Q: The target is a DUF1273 domain-containing protein from Anaeromassilibacillus. What are the sequences?

A: Target: MRAGQKGHYKNCCFMGHRDAPDGLYPLLRKEVERHILQCGVNRFFVGTYGNFDRMAASVLGEIKARYPHIRFYQMLAYPPEQEWMELPPGCERAVYPKKLARVPEKAAIPVLNRMVVDASDYVIAYVYRVSNGAYQTWKYARLREQRGLLCINNLAEF

Starting nanobody, numbered sequentially: QVQLQESGGGLVQAGGSLRLSCTTSGLKSNINVVSWFRQAPGEEREFVGAILLNFDLVDYADSVKGRFTISRDNAKNTFYLQMNSLKTEDTAVYYCAADSRYGPYYSGPYKYWGQGTQVTVSS

Co-folded model of the target and the binder:
């Protein structure tokens, strides 16, 4: 972050199908870097479910060496058992929103994903099919994009 | 109705401390952020810091990092701005604000605002 900035942050989150292929990694890294350099993203929210989330955490840990000003957080739908839960390298901390304690267990992940989208200016997605998981979150994000509230970059095509 | 009311402003000597309060009522479930702003006469409104309500993540402007701390008391529906090591350039009217959005475009146009509380730091 440049000196004299107002302390504003631009947030980006990730959503993608659990079967995202490992070969996506270079494209994902390029898109994360583009969001840092061209969109001014300096804070990322990463989920814990599936290969797309795992790749996103890995990309952020790697890229933080070149961009030490960025921060990223691992978002949890369920409370961690222990404070010393192992985090992805470079991750600031895990975040479990207290609001989820009042949500039925089966709804915790979808509710978390909506909360994360609500807090995001940008979304990097890998969604190519109708499903109960990432597609539902992507549809929610699309509605917010249509209102001018965020911008989605989908790395896949339907 | 959403209402925000600041209190705790006053006159303090440089190097001193002051705690501002923002008492809230009627916050809707879609409110995601509470922020502090300040404005000196003839200047632009300046972002001071924010708390993302659902995540308890706090961010600060570079000019106040390490000196100011944002916290909350859920039982009292109150947000605090603890200001330490105050400087004369911290003199301003301080506002709390709330919105459903967080991001750089909302340093000024938050939907809900308090009336402000004056902080004056003397040399």
């Amino acid at each position: 972050m440049r000196a004299g900035q107002k302390g504003h942050y631009k947030n980006c989150c990730f959503m993608g199908h659990r079967d995202a292929p490992d070969g996506l990694y270079p494209l994902l890294r390029k898109e994360v870097e583009r969001h840092i350099l061209q969109c001014g993203v300096n804070r990322f929210f990463v989920g814990t479910y599936g290969n797309f989330d795992r790749m996103a955490a890995s990309v952020l840990g790697e890229i933080k060496a070149r961009y030490p000003h960025i921060r990223f957080y691992q978002m949890l739908a369920y409370p961690p058992e222990q404070e010393w839960m192992e985090l992805p390298p470079g991750c600031e901390r895990a975040v479990y929103p207290k609001k989820l304690a009042r949500v039925p267990e089966k709804a915790a992940i979808p509710v978390l994903n909506r909360m994360v989208v609500d807090a995001s200016d940008y979304v990097i997605a890998y969604v190519y099919r109708v499903s109960n998981g990432a597609y539902q979150t992507w549809k929610y994000a699309r509605l917010r994009e249509q209102r001018g509230l965020l911008c989605i970059n989908n790395l896949a095509e339907f | 109705q959403v209402q925000l009311q600041e209190s705790g402003g006053g006159l303090v000597q440089a190097g001193g401390s002051l705690r501002l309060s923002c008492t809230t009522s009627g916050l809707k479930s879609n409110i995601n952020v509470v922020s502090w702003f300040r404005q000196a006469p003839g200047e632009e409104r300046e972002f001071v810091g924010a708390i993302l309500l659902n995540f308890d993540l706090v961010d600060y402007a570079d000019s106040v990092k390490g000196r100011f701390t944002i916290s909350r008391d859920n039982a009292k529906n109150t947000f605090y701005l603890q200001m330490n090591s105050l400087k004369t350039e911290d003199t301003a009217v301080y506002y709390c604000a709330a919105d459903s959005r967080y991001g750089p475009y909302y340093s000024g146009p938050y939907k809900y605002w308090g009336q402000g509380t004056q902080v004056t730091v003397s040399s």

All structures and binding effects here are computed, not measured.

Q: What do the binder mutations F55W, D59Y and Y106F do together?

A: The variant ranks far lower, with no reliable pose. In CDR2, Phe55 normally nestles among target Met75, Val95, Pro97, Met115, Val116 and Ala119, while Asp59 forms salt bridges to target Arg43 and Arg71. Tyr106 in CDR3 has no stable contact. Crowding or lost charge could be responsible.

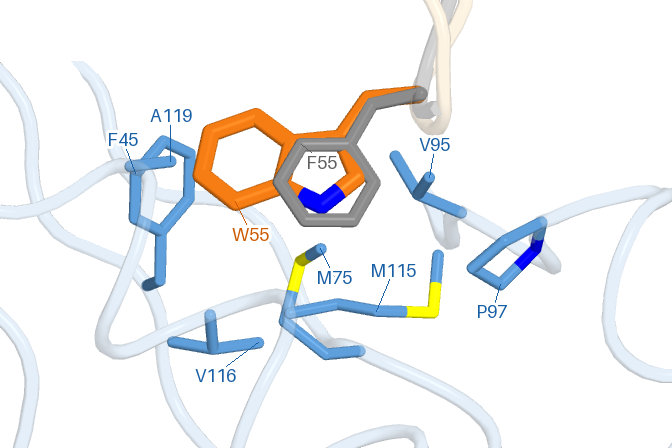
F55W overlaid on the starting pose near target Met75 and Met115, with the old side chain gray, the new orange and target residues blue. Each close-up shows one of several predicted models, with close polar atoms joined by dashes; a bond that most other predictions lack is treated as absent in the text.

Q: What about D56T, D99R and G103E?

A: Predicted binding is much stronger, making this the current lead. Thr56 keeps the backbone hydrogen bond to target Arg93, Arg99 makes no lasting contact, and Glu103 only brushes target Leu149. The binder shifts, and its unchanged Arg101 gains a salt bridge to target Asp118 and a backbone hydrogen bond to Arg144. That may explain the gain, though no single mutation can be credited.

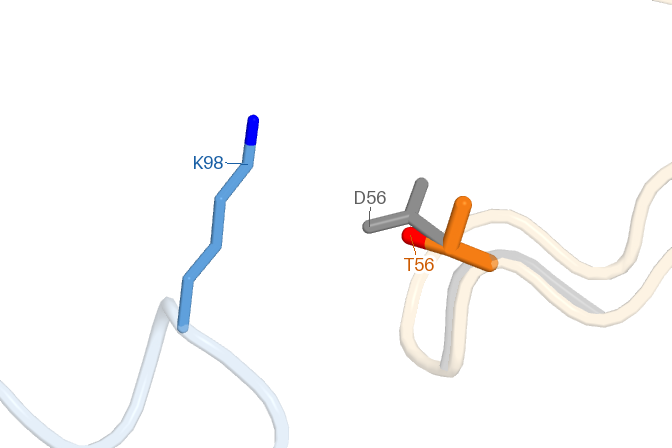
D56T beside target Lys98.

Q: How does L52D in CDR2 fare?

A: It ranks lower. Leu52 rests against target Ala119, which aspartate scarcely reaches, and the bridge from binder Asp59 to target Arg43 disappears. A charge probably suits this nonpolar spot poorly.

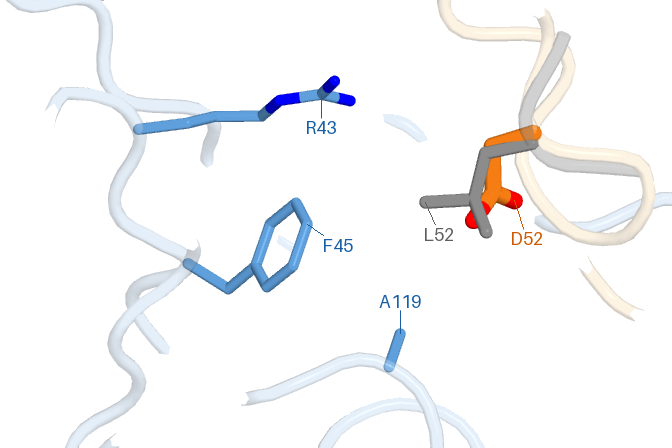
L52D with target Arg43, Phe45 and Ala119.

Q: And F55W with G108P and Y110E?

A: The calculation strongly disfavors them and finds no dependable pose. Gly108 and Tyr110 in CDR3 only graze target Gln5, whereas Phe55 fills a hydrophobic patch. Tryptophan may be too bulky there, though proline could also distort CDR3.

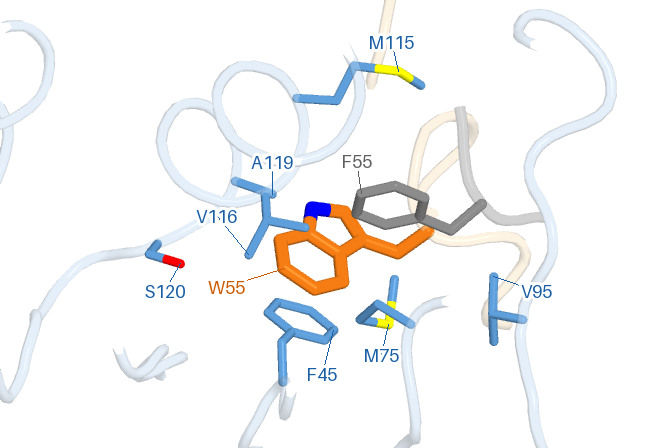
F55W overlaid on the lead's pose among target Phe45, Met75 and Met115.

Q: What happens with N32R, Y106L and Y110N?

A: Binding is far less likely, by the model, and the pose is unresolved. In the current lead, Tyr106 lies against target Lys6, Tyr9 and Lys10, with a backbone hydrogen bond to Asp121. Asn32 in CDR1 and Tyr110 make only glancing contacts. Losing the Tyr106 ring is one possible cause.

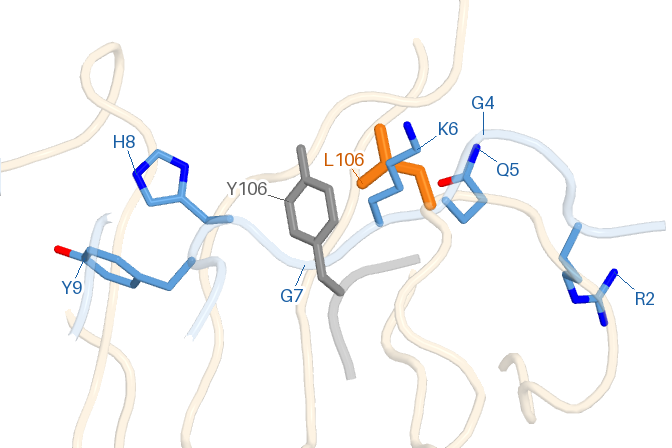
Y106L overlaid on the lead's pose near target Lys6 and Tyr9.

Q: What does L57I do in CDR2?

A: It is predicted to bind more tightly and becomes the current lead. Leu57 touches target Phe45 and Tyr73, while isoleucine keeps only Tyr73. As the pose shifts, binder Leu52 takes over Phe45, Arg99 forms a salt bridge to target Asp121, and Tyr110 hydrogen-bonds to the backbone of target Gly7. The benefit seems to come from this resettling.

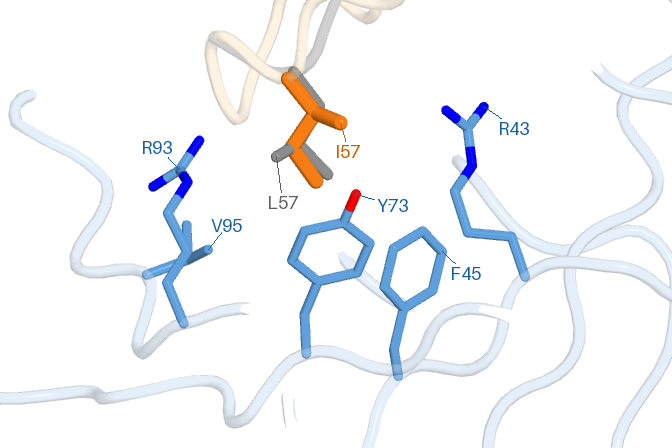
L57I with target Phe45 and Tyr73.

Q: How about L52V, R99S and Y105E?

A: This variant ranks far lower and yields no trustworthy pose. It shortens the side chain on target Phe45 and removes the charge pairing with Asp121. It also replaces Tyr105 of CDR3, which lies against target Asp121, Tyr122, Leu149, Leu150 and Cys151. Any of these losses could matter.

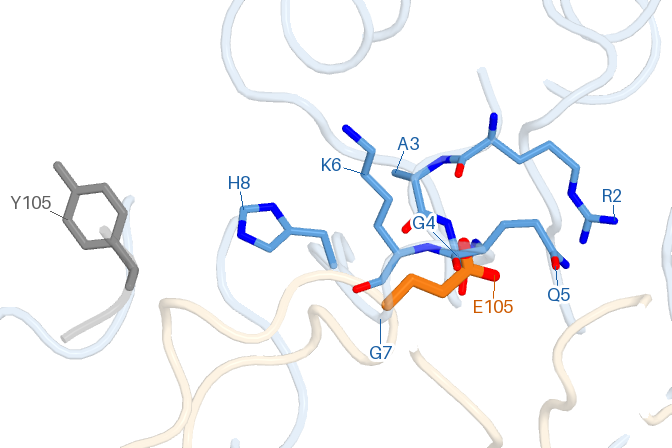
Y105E overlaid on the lead's pose near target Gln5, Lys6 and Gly7.

Q: And A50L, T56N and I57L, all in CDR2?

A: Predicted binding is essentially unchanged, so the current lead stays. Leu50 reaches target Arg43, and Leu57 adds Arg93 and Val95 to its Tyr73 contact. Asn56 loses the backbone hydrogen bond to Arg93, but binder Val58 gains one. Binder Asn54 leaves target Met115. Gains and losses appear to cancel.

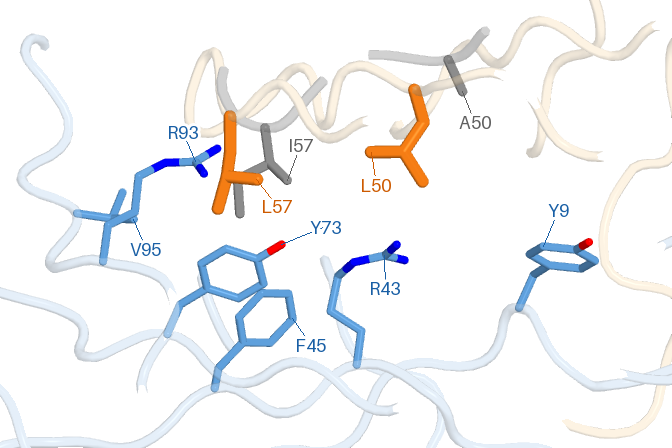
I57L and A50L near target Arg43, Tyr73, Arg93 and Val95.

Q: What about Y105H alone?

A: It is predicted to bind more weakly. Histidine keeps only the contact with target Asp121, giving up the rest of the tyrosine's packing and its backbone hydrogen bonds with target Lys10 and Gly148. The smaller, more polar ring probably cannot fill this largely hydrophobic site.

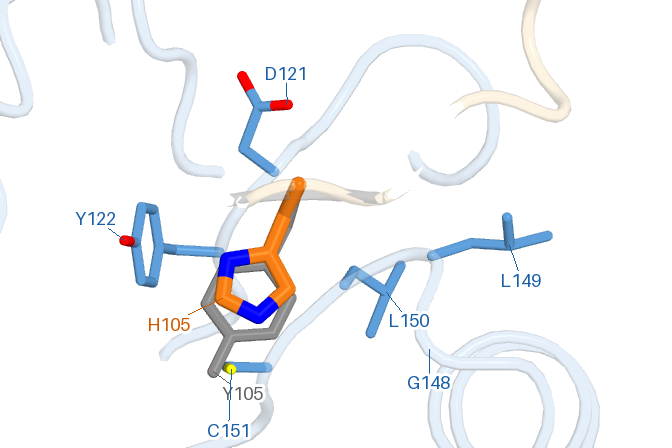
Y105H with target Asp121, Tyr122 and Leu149.

Q: What follows from I57H, D59A and S107Q?

A: The variant is heavily disfavored by the calculation, with no settled pose. Histidine brings polarity to the contact with target Tyr73, alanine cannot pair with target Arg43, and glutamine replaces a small CDR3 residue whose backbone bonds to target Lys10. Their effects cannot be separated.

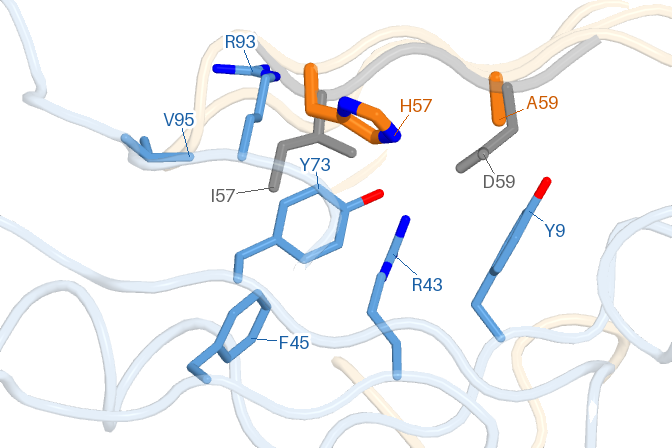
I57H and D59A overlaid on the lead's pose near target Arg43 and Tyr73.

Q: And L52V by itself?

A: It ranks far lower, without a convincing pose. Valine is hydrophobic too, but shorter and branched nearer the backbone, so it probably cannot reach target Phe45 as leucine does. This mutation alone could account for the result with R99S and Y105E.

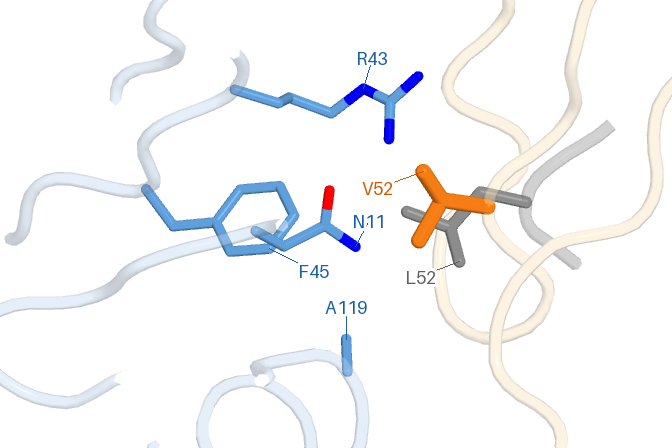
L52V with target Phe45 and Ala119.

Q: How do K28T, R101P and E103R fare?

A: Predicted binding is much weaker. Proline at CDR3 position 101 loses the salt bridge to target Asp118 and, lacking an amide hydrogen, cannot donate a backbone hydrogen bond. Arg103 now touches target Gly148, while position 28 in CDR1 has no stable contact either way. The pose shifts, breaking the bond from binder Thr56 to target Arg93. R101P is the likeliest cause, though it is not isolated.

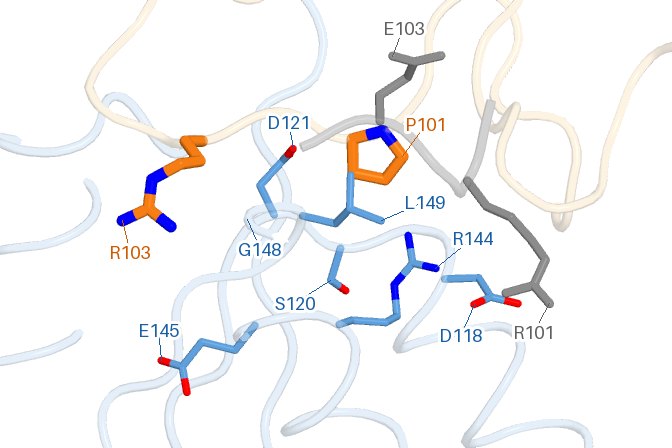
R101P and E103R near target Asp118, Arg144 and Gly148, with the old binder overlaid on the new pose.

Q: What about L52Y, N54T and Y106H?

A: By the model, this variant is much less likely to bind. Tyr52 lies against target Arg43 instead of Phe45, and Thr54 in CDR2 retains little of the contact with target Met115. Position 106 is now peripheral with either residue. The binder shifts, perhaps because tyrosine is too large for the leucine's space.

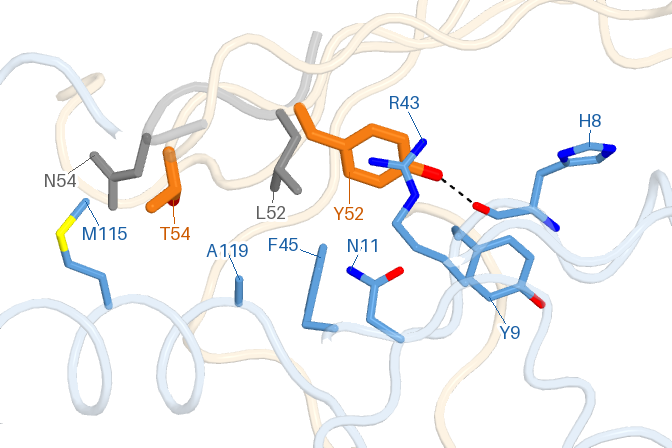
L52Y and N54T near target Arg43, Phe45 and Met115.

Q: What does D59N do?

A: It ranks far lower, and no reliable pose emerges. Asp59 sits against target Tyr9 and pairs with Arg43. Asparagine has nearly the same shape but is neutral, which suggests that the charge is what counts.

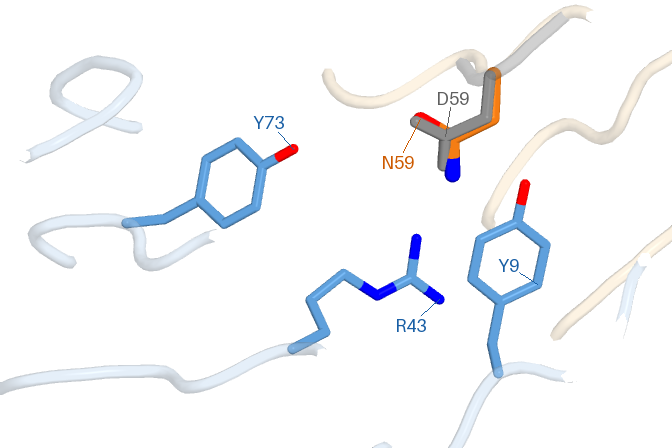
D59N overlaid on the lead's pose near target Tyr9 and Arg43.

Q: And L52T, D59W and Y102K?

A: The calculation strongly disfavors the combination, leaving its placement uncertain. Threonine shortens the side chain facing target Phe45, and tryptophan removes the charge facing Arg43, echoing L52V and D59N. Tyr102 in CDR3 only skims target Leu149, so its replacement may matter less.

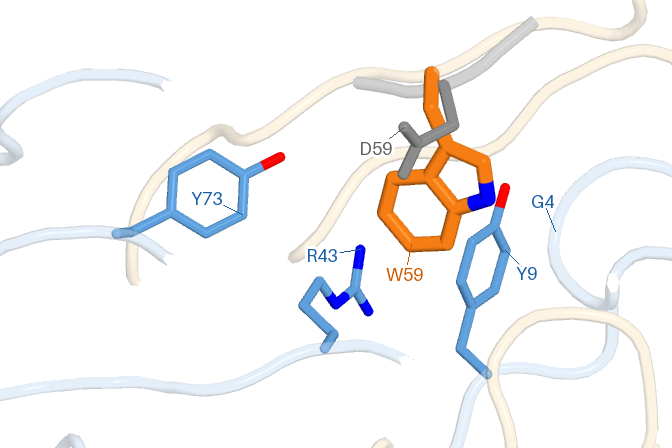
D59W overlaid on the lead's pose near target Tyr9, Arg43 and Tyr73.

Q: How does S107L fare?

A: Predicted binding is weaker. The backbone hydrogen bond to target Lys10 disappears, and leucine finds no stable contact in return. Since that bond uses the main chain, serine may help by maintaining the loop's shape.

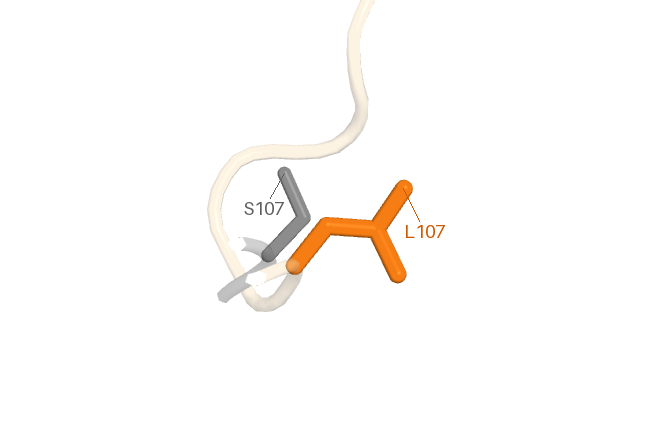
S107L, with no target residue close enough to be drawn.

Q: Which design is best overall?

A: The one carrying D56T, L57I, D99R and G103E, which ranks far higher than the start and has a confidently predicted interface.

Its sequence: QVQLQESGGGLVQAGGSLRLSCTTSGLKSNINVVSWFRQAPGEEREFVGAILLNFTIVDYADSVKGRFTISRDNAKNTFYLQMNSLKTEDTAVYYCAARSRYEPYYSGPYKYWGQGTQVTVSS

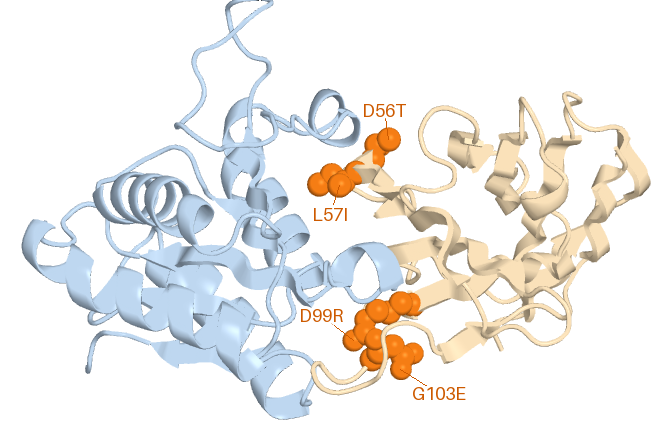
The final complex, with the target pale blue, the binder pale orange and mutated side chains as orange spheres.

Q: What does this target want from a binder?

A: The predictions favor a hydrophobic CDR2 face, with Leu52 on target Phe45, Phe55 in the patch around target Met75 and Met115, and an aliphatic residue, preferably Ile57, on target Tyr73. Beside it, they favor a negative charge at binder position 59 for target Arg43.

In CDR3, they favor the large ring of Tyr105 against target Tyr122 and Leu149, and a small Ser107 near target Lys10. Arg99 and Arg101 pair with target Asp121 and Asp118, although neither is tested alone.

The clearest mutations to avoid are those that shorten or charge Leu52, neutralize Asp59, shrink Tyr105 or enlarge Ser107. Tryptophan at 55 and proline at 101 also look unfavorable, but that evidence comes only from combined mutations.